Scientist: The target is an HTH domain-containing protein from Paracoccus, possibly just one domain of it: MPYEPNGPGWKRGATSADAAAKIAPRAETLRQMALDALRAAGEPMTADEIAARLRMDRLSIRPRISELKSAGRVVDSGQRGKTQAGKNAVRWRIAGAGGANHG

The starting nanobody, numbered sequentially along its chain, is: QVQLQESGGGLVQAGGSLRLSCAVSGITSSYYIVYWYRQAPGKQRELVAIISGSGSSGYADSAKGRFTISRDNTKNTVYLQMDNLKPEDTAVYYCNARVGRSDYWGQGTQVTVSS

Predicted starting complex, target first:
Amino acid sequence: MPYEPNGPGWKRGATSADAAAKIAPRAETLRQMALDALRAAGEPMTADEIAARLRMDRLSIRPRISELKSAGRVVDSGQRGKTQAGKNAVRWRIAGAGGANHG
Amino acid sequence: QVQLQESGGGLVQAGGSLRLSCAVSGITSSYYIVYWYRQAPGKQRELVAIISGSGSSGYADSAKGRFTISRDNTKNTVYLQMDNLKPEDTAVYYCNARVGRSDYWGQGTQVTVSS
């Protein structure tokens, strides 16, 4: 039976590609980073895609996207992507000036 | 083409300070995210600090309170001020920028902290 190490050292150090779990900015900073990630990508992204781009834990980023949505800072782009688990998810875009009813 | 150049590394005694620079060229937007990584001999590369286009920053626990990341968008340069350096900070330090779907890396700058 194959075993994976289950000790703190294995999970803490060797398995984090970019040590993303060790960077834990305050929520306000994470919200701004998520907005900047959307600007840097130049395209809508799911919360999990934003987390991957930031190299941060999706569980830290998902609540920030919900907060940004509630504050009107991001909106549903009409595009869909996938969560890390493969479920359909909204791709978010930064809210524009008045909903972009023109081309 | 996007290019990154690190500078500012060197030999310093424990407790000392260094300021690393990452000059970014070939990008017209200021919205790219810059990461500082380091890699000590025999160890995996680890993320040290991140700064967004607007200047929001985050730090690994090993860097908190000692390192400060900042950027000057008029010079397209990101800085890592490292204070109270310790021998365990000895590593090659790399800057990385993600632009679109591509990663760009500098060649690295050596930081050596003697006891």

How does it sit?

Colleague: It has no reliable placement on the target. The structures and binding outcomes here are all predictions, with no measured affinities behind them.

Scientist: If the binder carries S57T in CDR2, is it predicted to bind more strongly?

Colleague: Ser57 has no defined contacts to lose. Predicted binding stays about the same, so the start remains the incumbent. Thr57 only grazes the target's Thr29 and Met33.

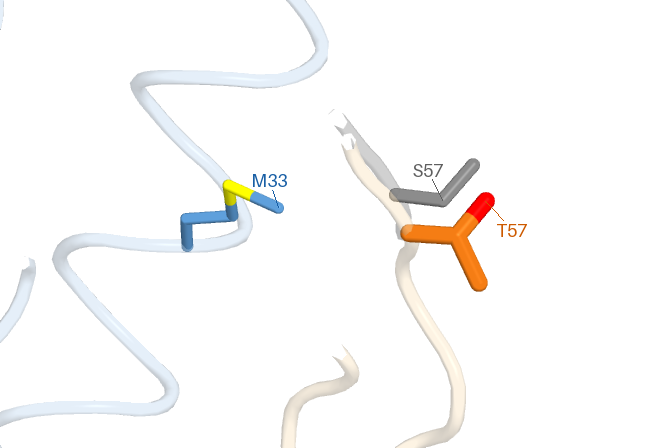
S57T near Met33, with the old side chain gray, the new one orange and target residues blue. Here and below, any dashes link polar atoms that lie close in one sampled model; the discussion ignores those that don't recur across predictions.

Scientist: Is Y31E, in CDR1, expected to be a poorer binder?

Colleague: Tyr31 likewise has no settled partners. This is a far better binder in the prediction, and becomes the incumbent. Glu31 brushes the target's Arg39 and Ala40. An acid may suit the nearby arginine, but such slight contact doesn't explain so large a gain.

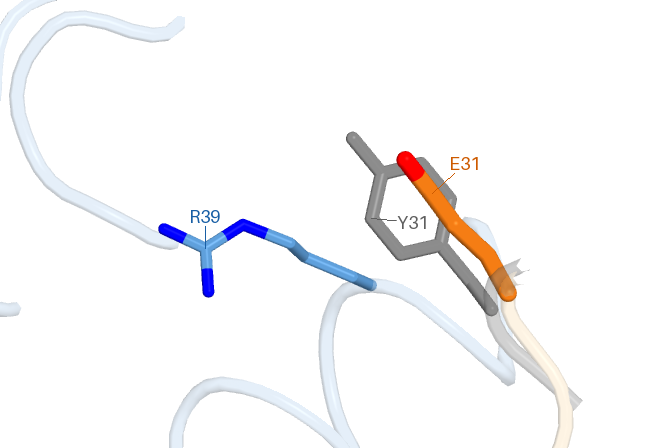
Y31E near Arg39, with the old binder laid onto the new pose.

Scientist: Would I regret ordering E31K with R98L?

Colleague: Glu31 makes those light contacts, and Arg98 in CDR3 lies against the target's Arg53 despite their like charges. Probably, as predicted binding gets worse. Leu98 still packs there, while Lys31 skims Asp36, Arg39 and Ala40. Lysine may be unwelcome beside Arg39, but either substitution could be responsible.

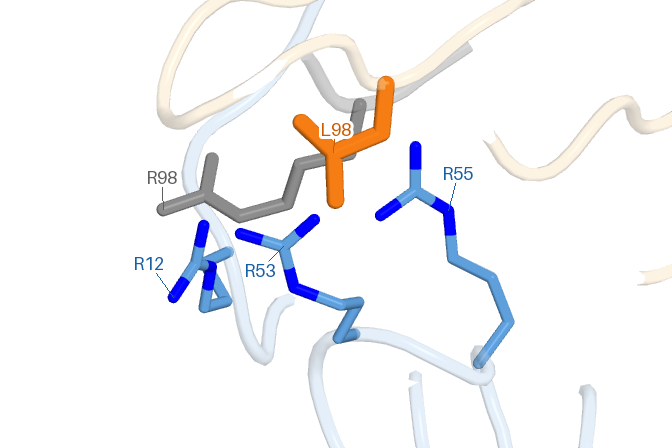
R98L with the target's Arg12, Arg53 and Arg55.

Scientist: If I drop N96S with D103F from the panel, do I miss a better binder?

Colleague: Both CDR3 residues hold the target's Arg55, Asn96 by a hydrogen bond and Asp103 by a salt bridge. No, drop it; predicted binding declines sharply. No dependable pose remains, plausibly because serine is shorter and phenylalanine cannot pair with a charge.

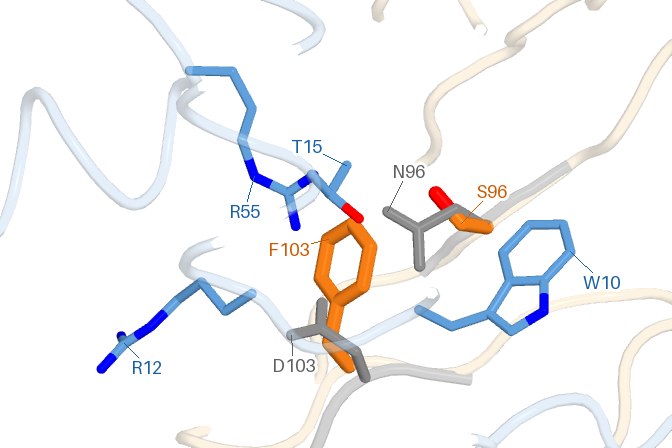
N96S and D103F laid onto the earlier pose, near Trp10, Arg12, Thr15 and Arg55.

Scientist: Does G100R with D103E retain, exceed or fall short of the incumbent's predicted binding?

Colleague: Gly100 hydrogen-bonds through its backbone to the target's Arg53, and Asp103 pairs with Arg55. The design retains it, so the incumbent stands. The pose shifts, but both interactions survive, presumably because one needs only backbone and the other still has an acid.

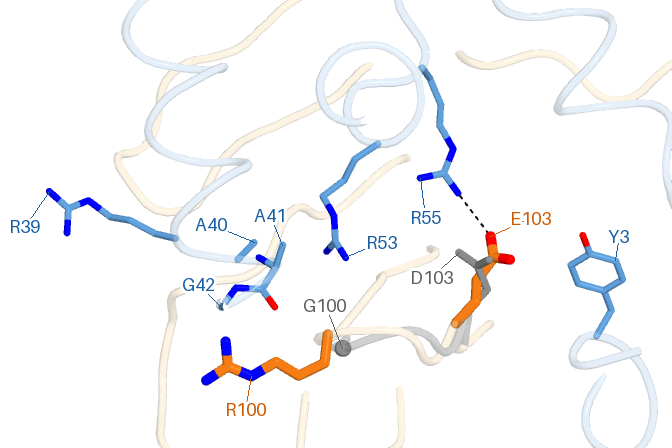
G100R and D103E with target residues including Arg39, Arg53 and Arg55.

Scientist: How does I50Y with R98Y change binding?

Colleague: Ile50 in CDR2 nestles against the target's Ile23, Met33 and Leu54, and Arg98 against Arg53. The pair erodes predicted binding severely, leaving no credible pose. Tyrosine may be too bulky for the hydrophobic patch at position 50, though the two effects can't be separated.

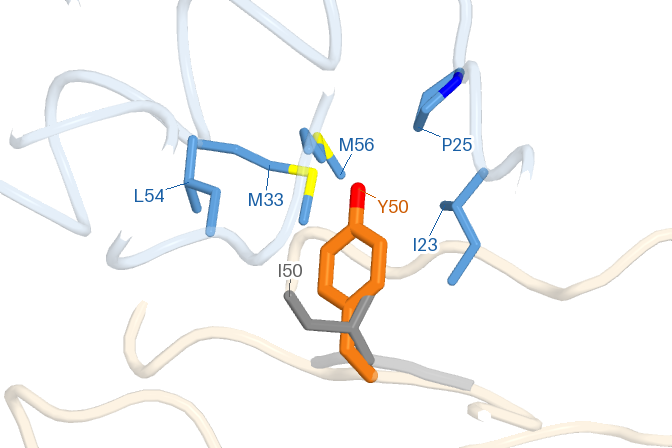
I50Y laid onto the earlier pose, near Ile23, Met33 and Leu54.

Scientist: Would S52T with G100R strengthen binding?

Colleague: Ser52 in CDR2 touches and hydrogen-bonds to the target's Asp36, and Gly100 has its backbone bond to Arg53. Yes, predicted binding gets stronger, making this the incumbent. Both bonds persist in a shifted pose, and Thr52 also packs against Met33. Its extra methyl may help, but no design tests that substitution alone.

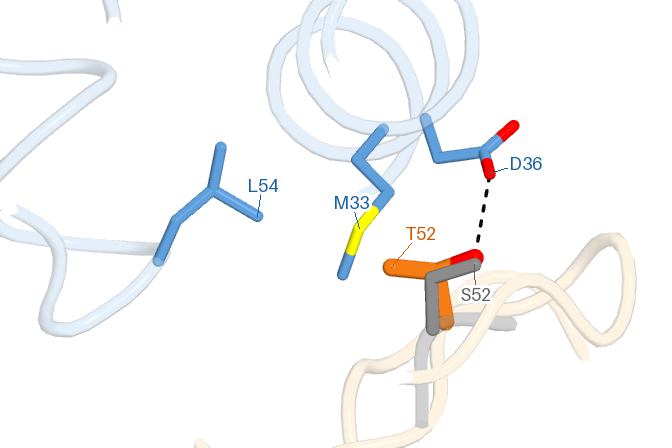
S52T with the target's Met33, Asp36 and Leu54.

Scientist: Is I33F with S57D a poorer binder than that?

Colleague: Ile33 in CDR1 rests on the target's Ala37 and Ala40, while Ser57 grazes Pro25, Thr29 and Met33. Yes, it is predicted to be far poorer. The pose moves, Phe33 additionally reaches Asp36 and Leu54, and Asp57 finds no steady partner. The ring may pry the binder out of position, or the new charge may be costly.

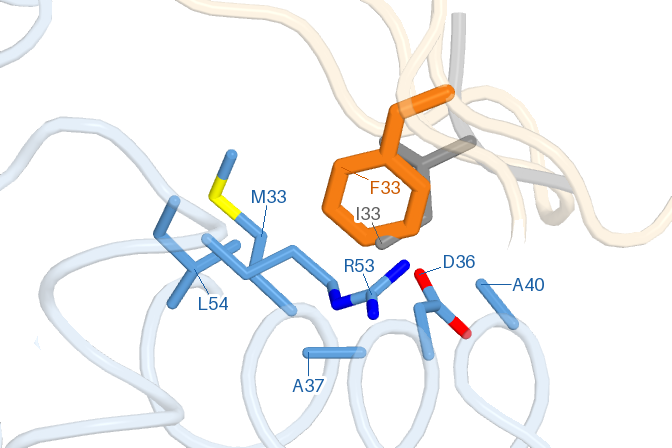
I33F with target residues including Asp36, Ala37, Ala40 and Leu54.

Scientist: Is R98P an order I'd regret?

Colleague: Arg98 still leans on the target's Arg53. Probably, since predicted binding gets much worse. Pro98 hardly reaches Arg53, and the binder shifts. Proline removes the charge repulsion, but it sacrifices packing and likely distorts the CDR3 backbone.

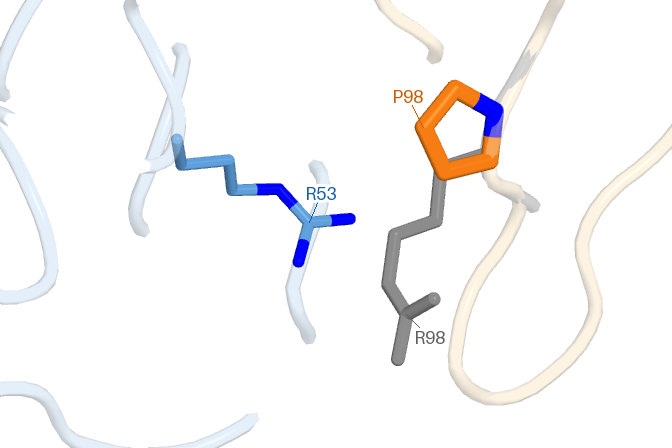
R98P near Arg53, with the old binder laid onto the new pose.

Scientist: Would skipping Y59V with R101Y mean missing a better binder?

Colleague: Tyr59 in CDR2 just brushes the target's Lys22, and Arg101 in CDR3 forms a salt bridge with Glu43. No, predicted binding is about the same, so neither is kept. Val59 grazes Lys22 and Ile23, while Tyr101 packs against Glu43 and hydrogen-bonds to it, perhaps replacing the bridge. The shifted binder gains a backbone bond from its Asp61 to Lys22, but loses packing at its Leu47 and Arg98.

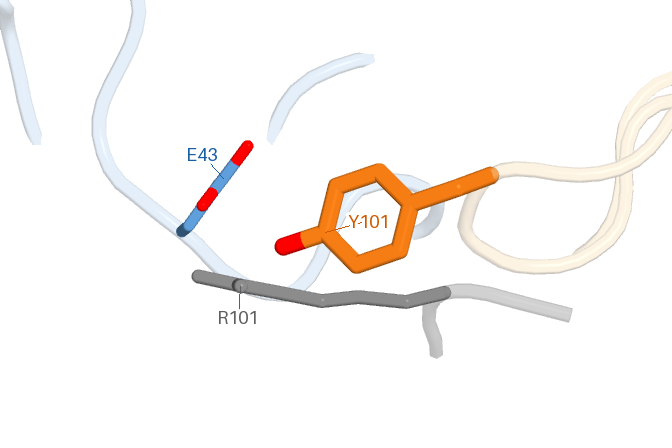
R101Y beside the target's Glu43.

Scientist: Where does Y59H alone stand against the incumbent?

Colleague: Tyr59 offers only that faint touch on Lys22. The design matches the incumbent's predicted binding without replacing it. His59 skims the target's Lys22 and Ile23, and the pose shifts, again forming the Asp61 bond. Position 59 seems too peripheral to matter much.

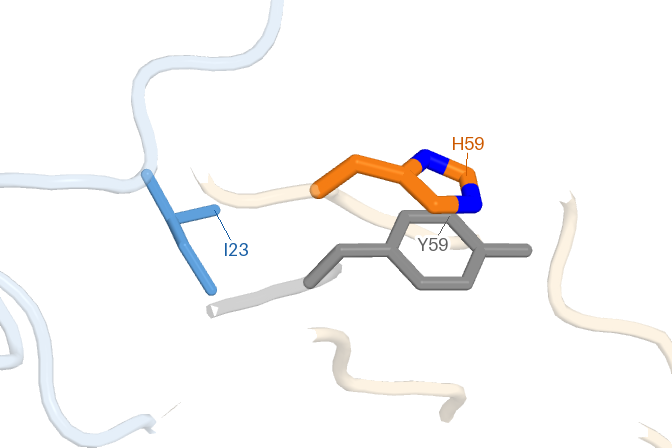
Y59H beside the target's Ile23.

Scientist: Briefly, what does T52D do?

Colleague: Thr52 packs against the target's Met33 and Asp36, hydrogen-bonding to the latter. The substitution badly erodes predicted binding, and the pose becomes uncertain. It likely sets one carboxylate against another where a hydroxyl donated a hydrogen bond.

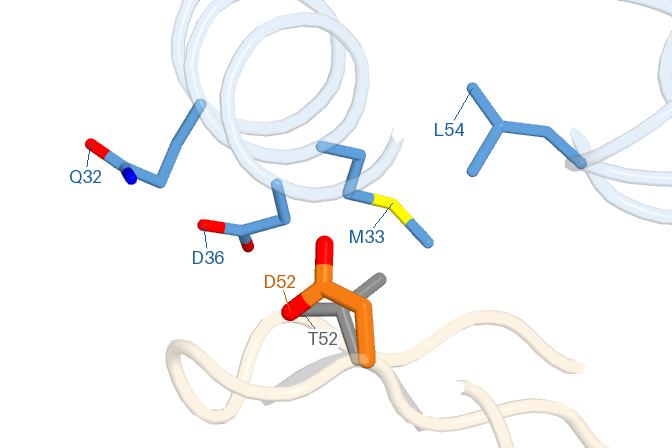
T52D laid onto the earlier pose, near Gln32, Met33, Asp36 and Leu54.

Scientist: If the binder carries I50Y with R101H, does binding get stronger?

Colleague: Ile50 sits on the target's Met33 and Leu54, and Arg101 pairs with Glu43. No, it is predicted to weaken greatly, with no trustworthy pose. Both Tyr50 designs share that fate, while an earlier design tolerates losing Arg101. That points toward crowding at position 50, without isolating it.

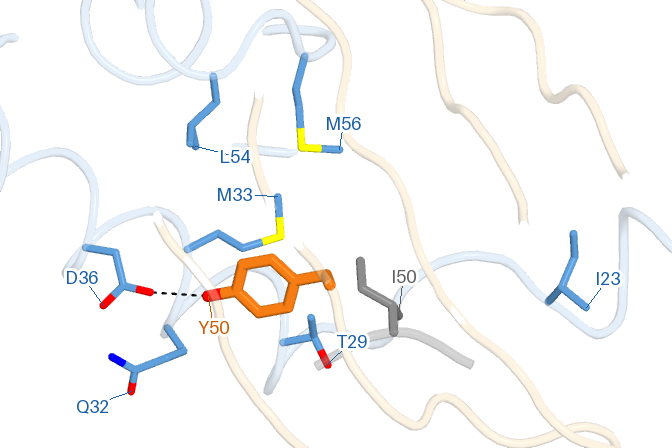
I50Y with target residues including Ile23, Met33 and Leu54.

Scientist: Is T52L a poorer binder than the incumbent?

Colleague: Thr52 supplies the Met33 packing and the Asp36 hydrogen bond. Yes, it is poorer in the prediction. Leu52 touches the target's Met33, Asp36, Ala37 and Leu54 but cannot make that bond. As the pose shifts, the binder's Ile50 leaves Met33 and its Asp103 loses the Arg55 bridge. Added hydrophobic contact apparently doesn't repay those losses.

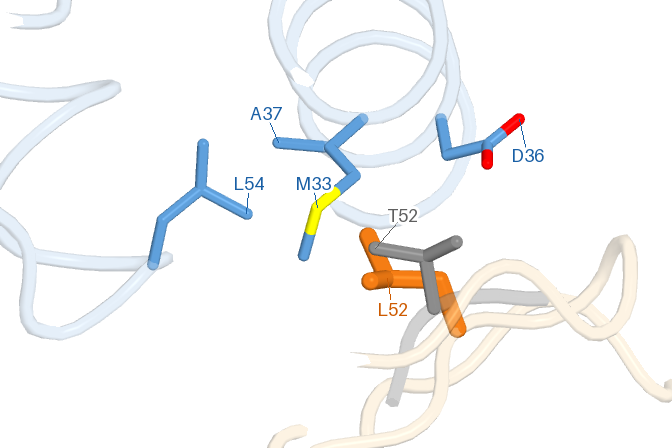
T52L with the target's Met33, Asp36, Ala37 and Leu54.

Scientist: Would I regret ordering S56A with V99F?

Colleague: Ser56 in CDR2 lies against the target's Met33, and Val99 in CDR3 scarcely touches Arg53. No, predicted binding improves, and this becomes the incumbent. Ala56 packs against Gln32 and Phe99 against Ala40. In the shifted pose, the binder's Glu31 meets Arg39, Ser54 meets Gln32, and Arg100 hydrogen-bonds to the Arg39 backbone. A closer fit along this helix may explain it, though neither substitution can take sole credit.

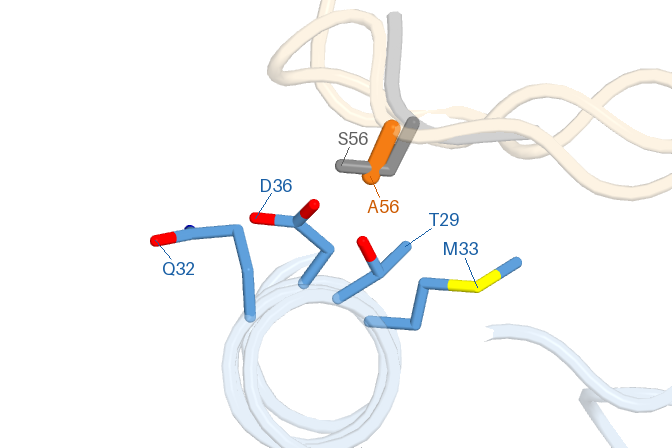
S56A with the target's Thr29, Gln32, Met33 and Asp36.

Scientist: I'm tempted to drop the double reversion, T52S with R100G. Would I miss a better binder?

Colleague: Thr52 holds the target's Met33 and Asp36. Arg100 bonds to the backbone of Arg39 and Ala40, touches Gly42, and uses its own backbone to bind Arg53. No, drop it; predicted binding falls steeply. Ser52 keeps Asp36, but both it and Ile50 lose Met33. Gly100 keeps only its main-chain bonds to Ala40 and Arg53. The loss probably reflects thinner packing, the missing arginine side chain, or both.

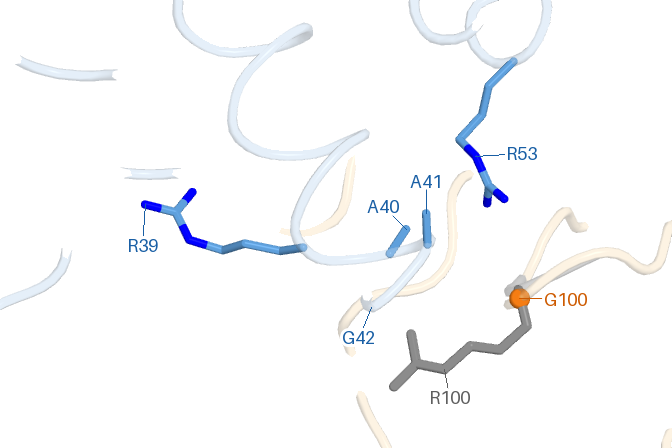
R100G with the target's Arg39, Ala40, Ala41, Gly42 and Arg53.

Scientist: Does F99D retain, exceed or fall short of the incumbent's predicted binding?

Colleague: Phe99 covers the target's Ala40. The design falls far short. Asp99 makes a backbone bond to Arg53 but gives up that packing, and the binder's Arg100 loses its side-chain bonds to the Arg39 and Ala40 backbone. The ring may both cover a nonpolar spot and hold its neighbor in place.

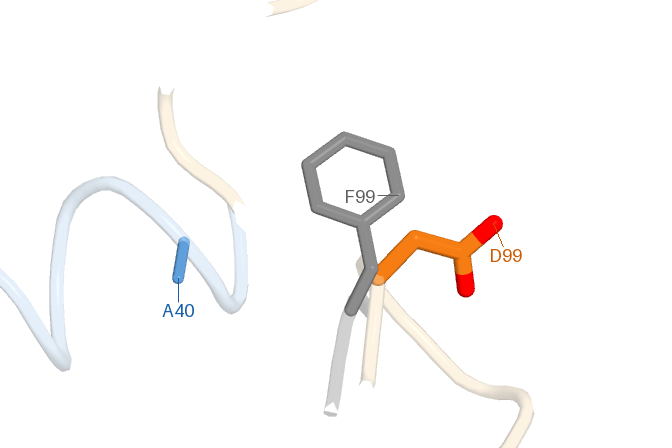
F99D beside the target's Ala40.

Scientist: Which design is best overall?

Colleague: The one carrying Y31E, S52T, S56A, V99F and G100R. It has a confidently modelled interface and is predicted to bind far better than the start: QVQLQESGGGLVQAGGSLRLSCAVSGITSSEYIVYWYRQAPGKQRELVAIITGSGASGYADSAKGRFTISRDNTKNTVYLQMDNLKPEDTAVYYCNARFRRSDYWGQGTQVTVSS

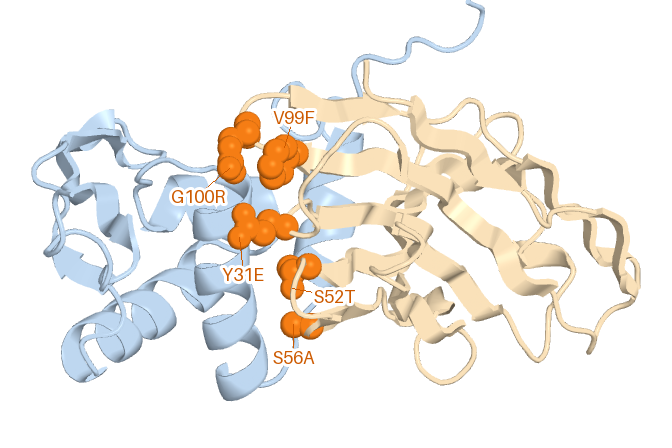
The final complex, with the target pale blue, the binder pale orange and side chains that differ from the start as orange spheres.

Scientist: So what does this target want from a binder?

Colleague: The predictions favor close packing along the target helix from Gln32 to Ala40, with polar anchors around it. On the binder, that means compact hydrophobic side chains at 33 and 50, a small hydroxyl-bearing one at 52 for Asp36, and an aromatic ring at 99 over Ala40. They favor glutamate at 31 near Arg39, and arginine at 100 for the backbone at the helix end. The target's Arg55 is held by the binder's Tyr37, Asn96 and an acid at 103. Positions 59 and 101 look more forgiving.

They disfavor aspartate at 52 or 99, leucine at 52 and proline at 98. With less certainty, since these come from paired substitutions, they also argue against aromatics at 33 or 50, lysine at 31, and stripping Arg55 of its polar partners.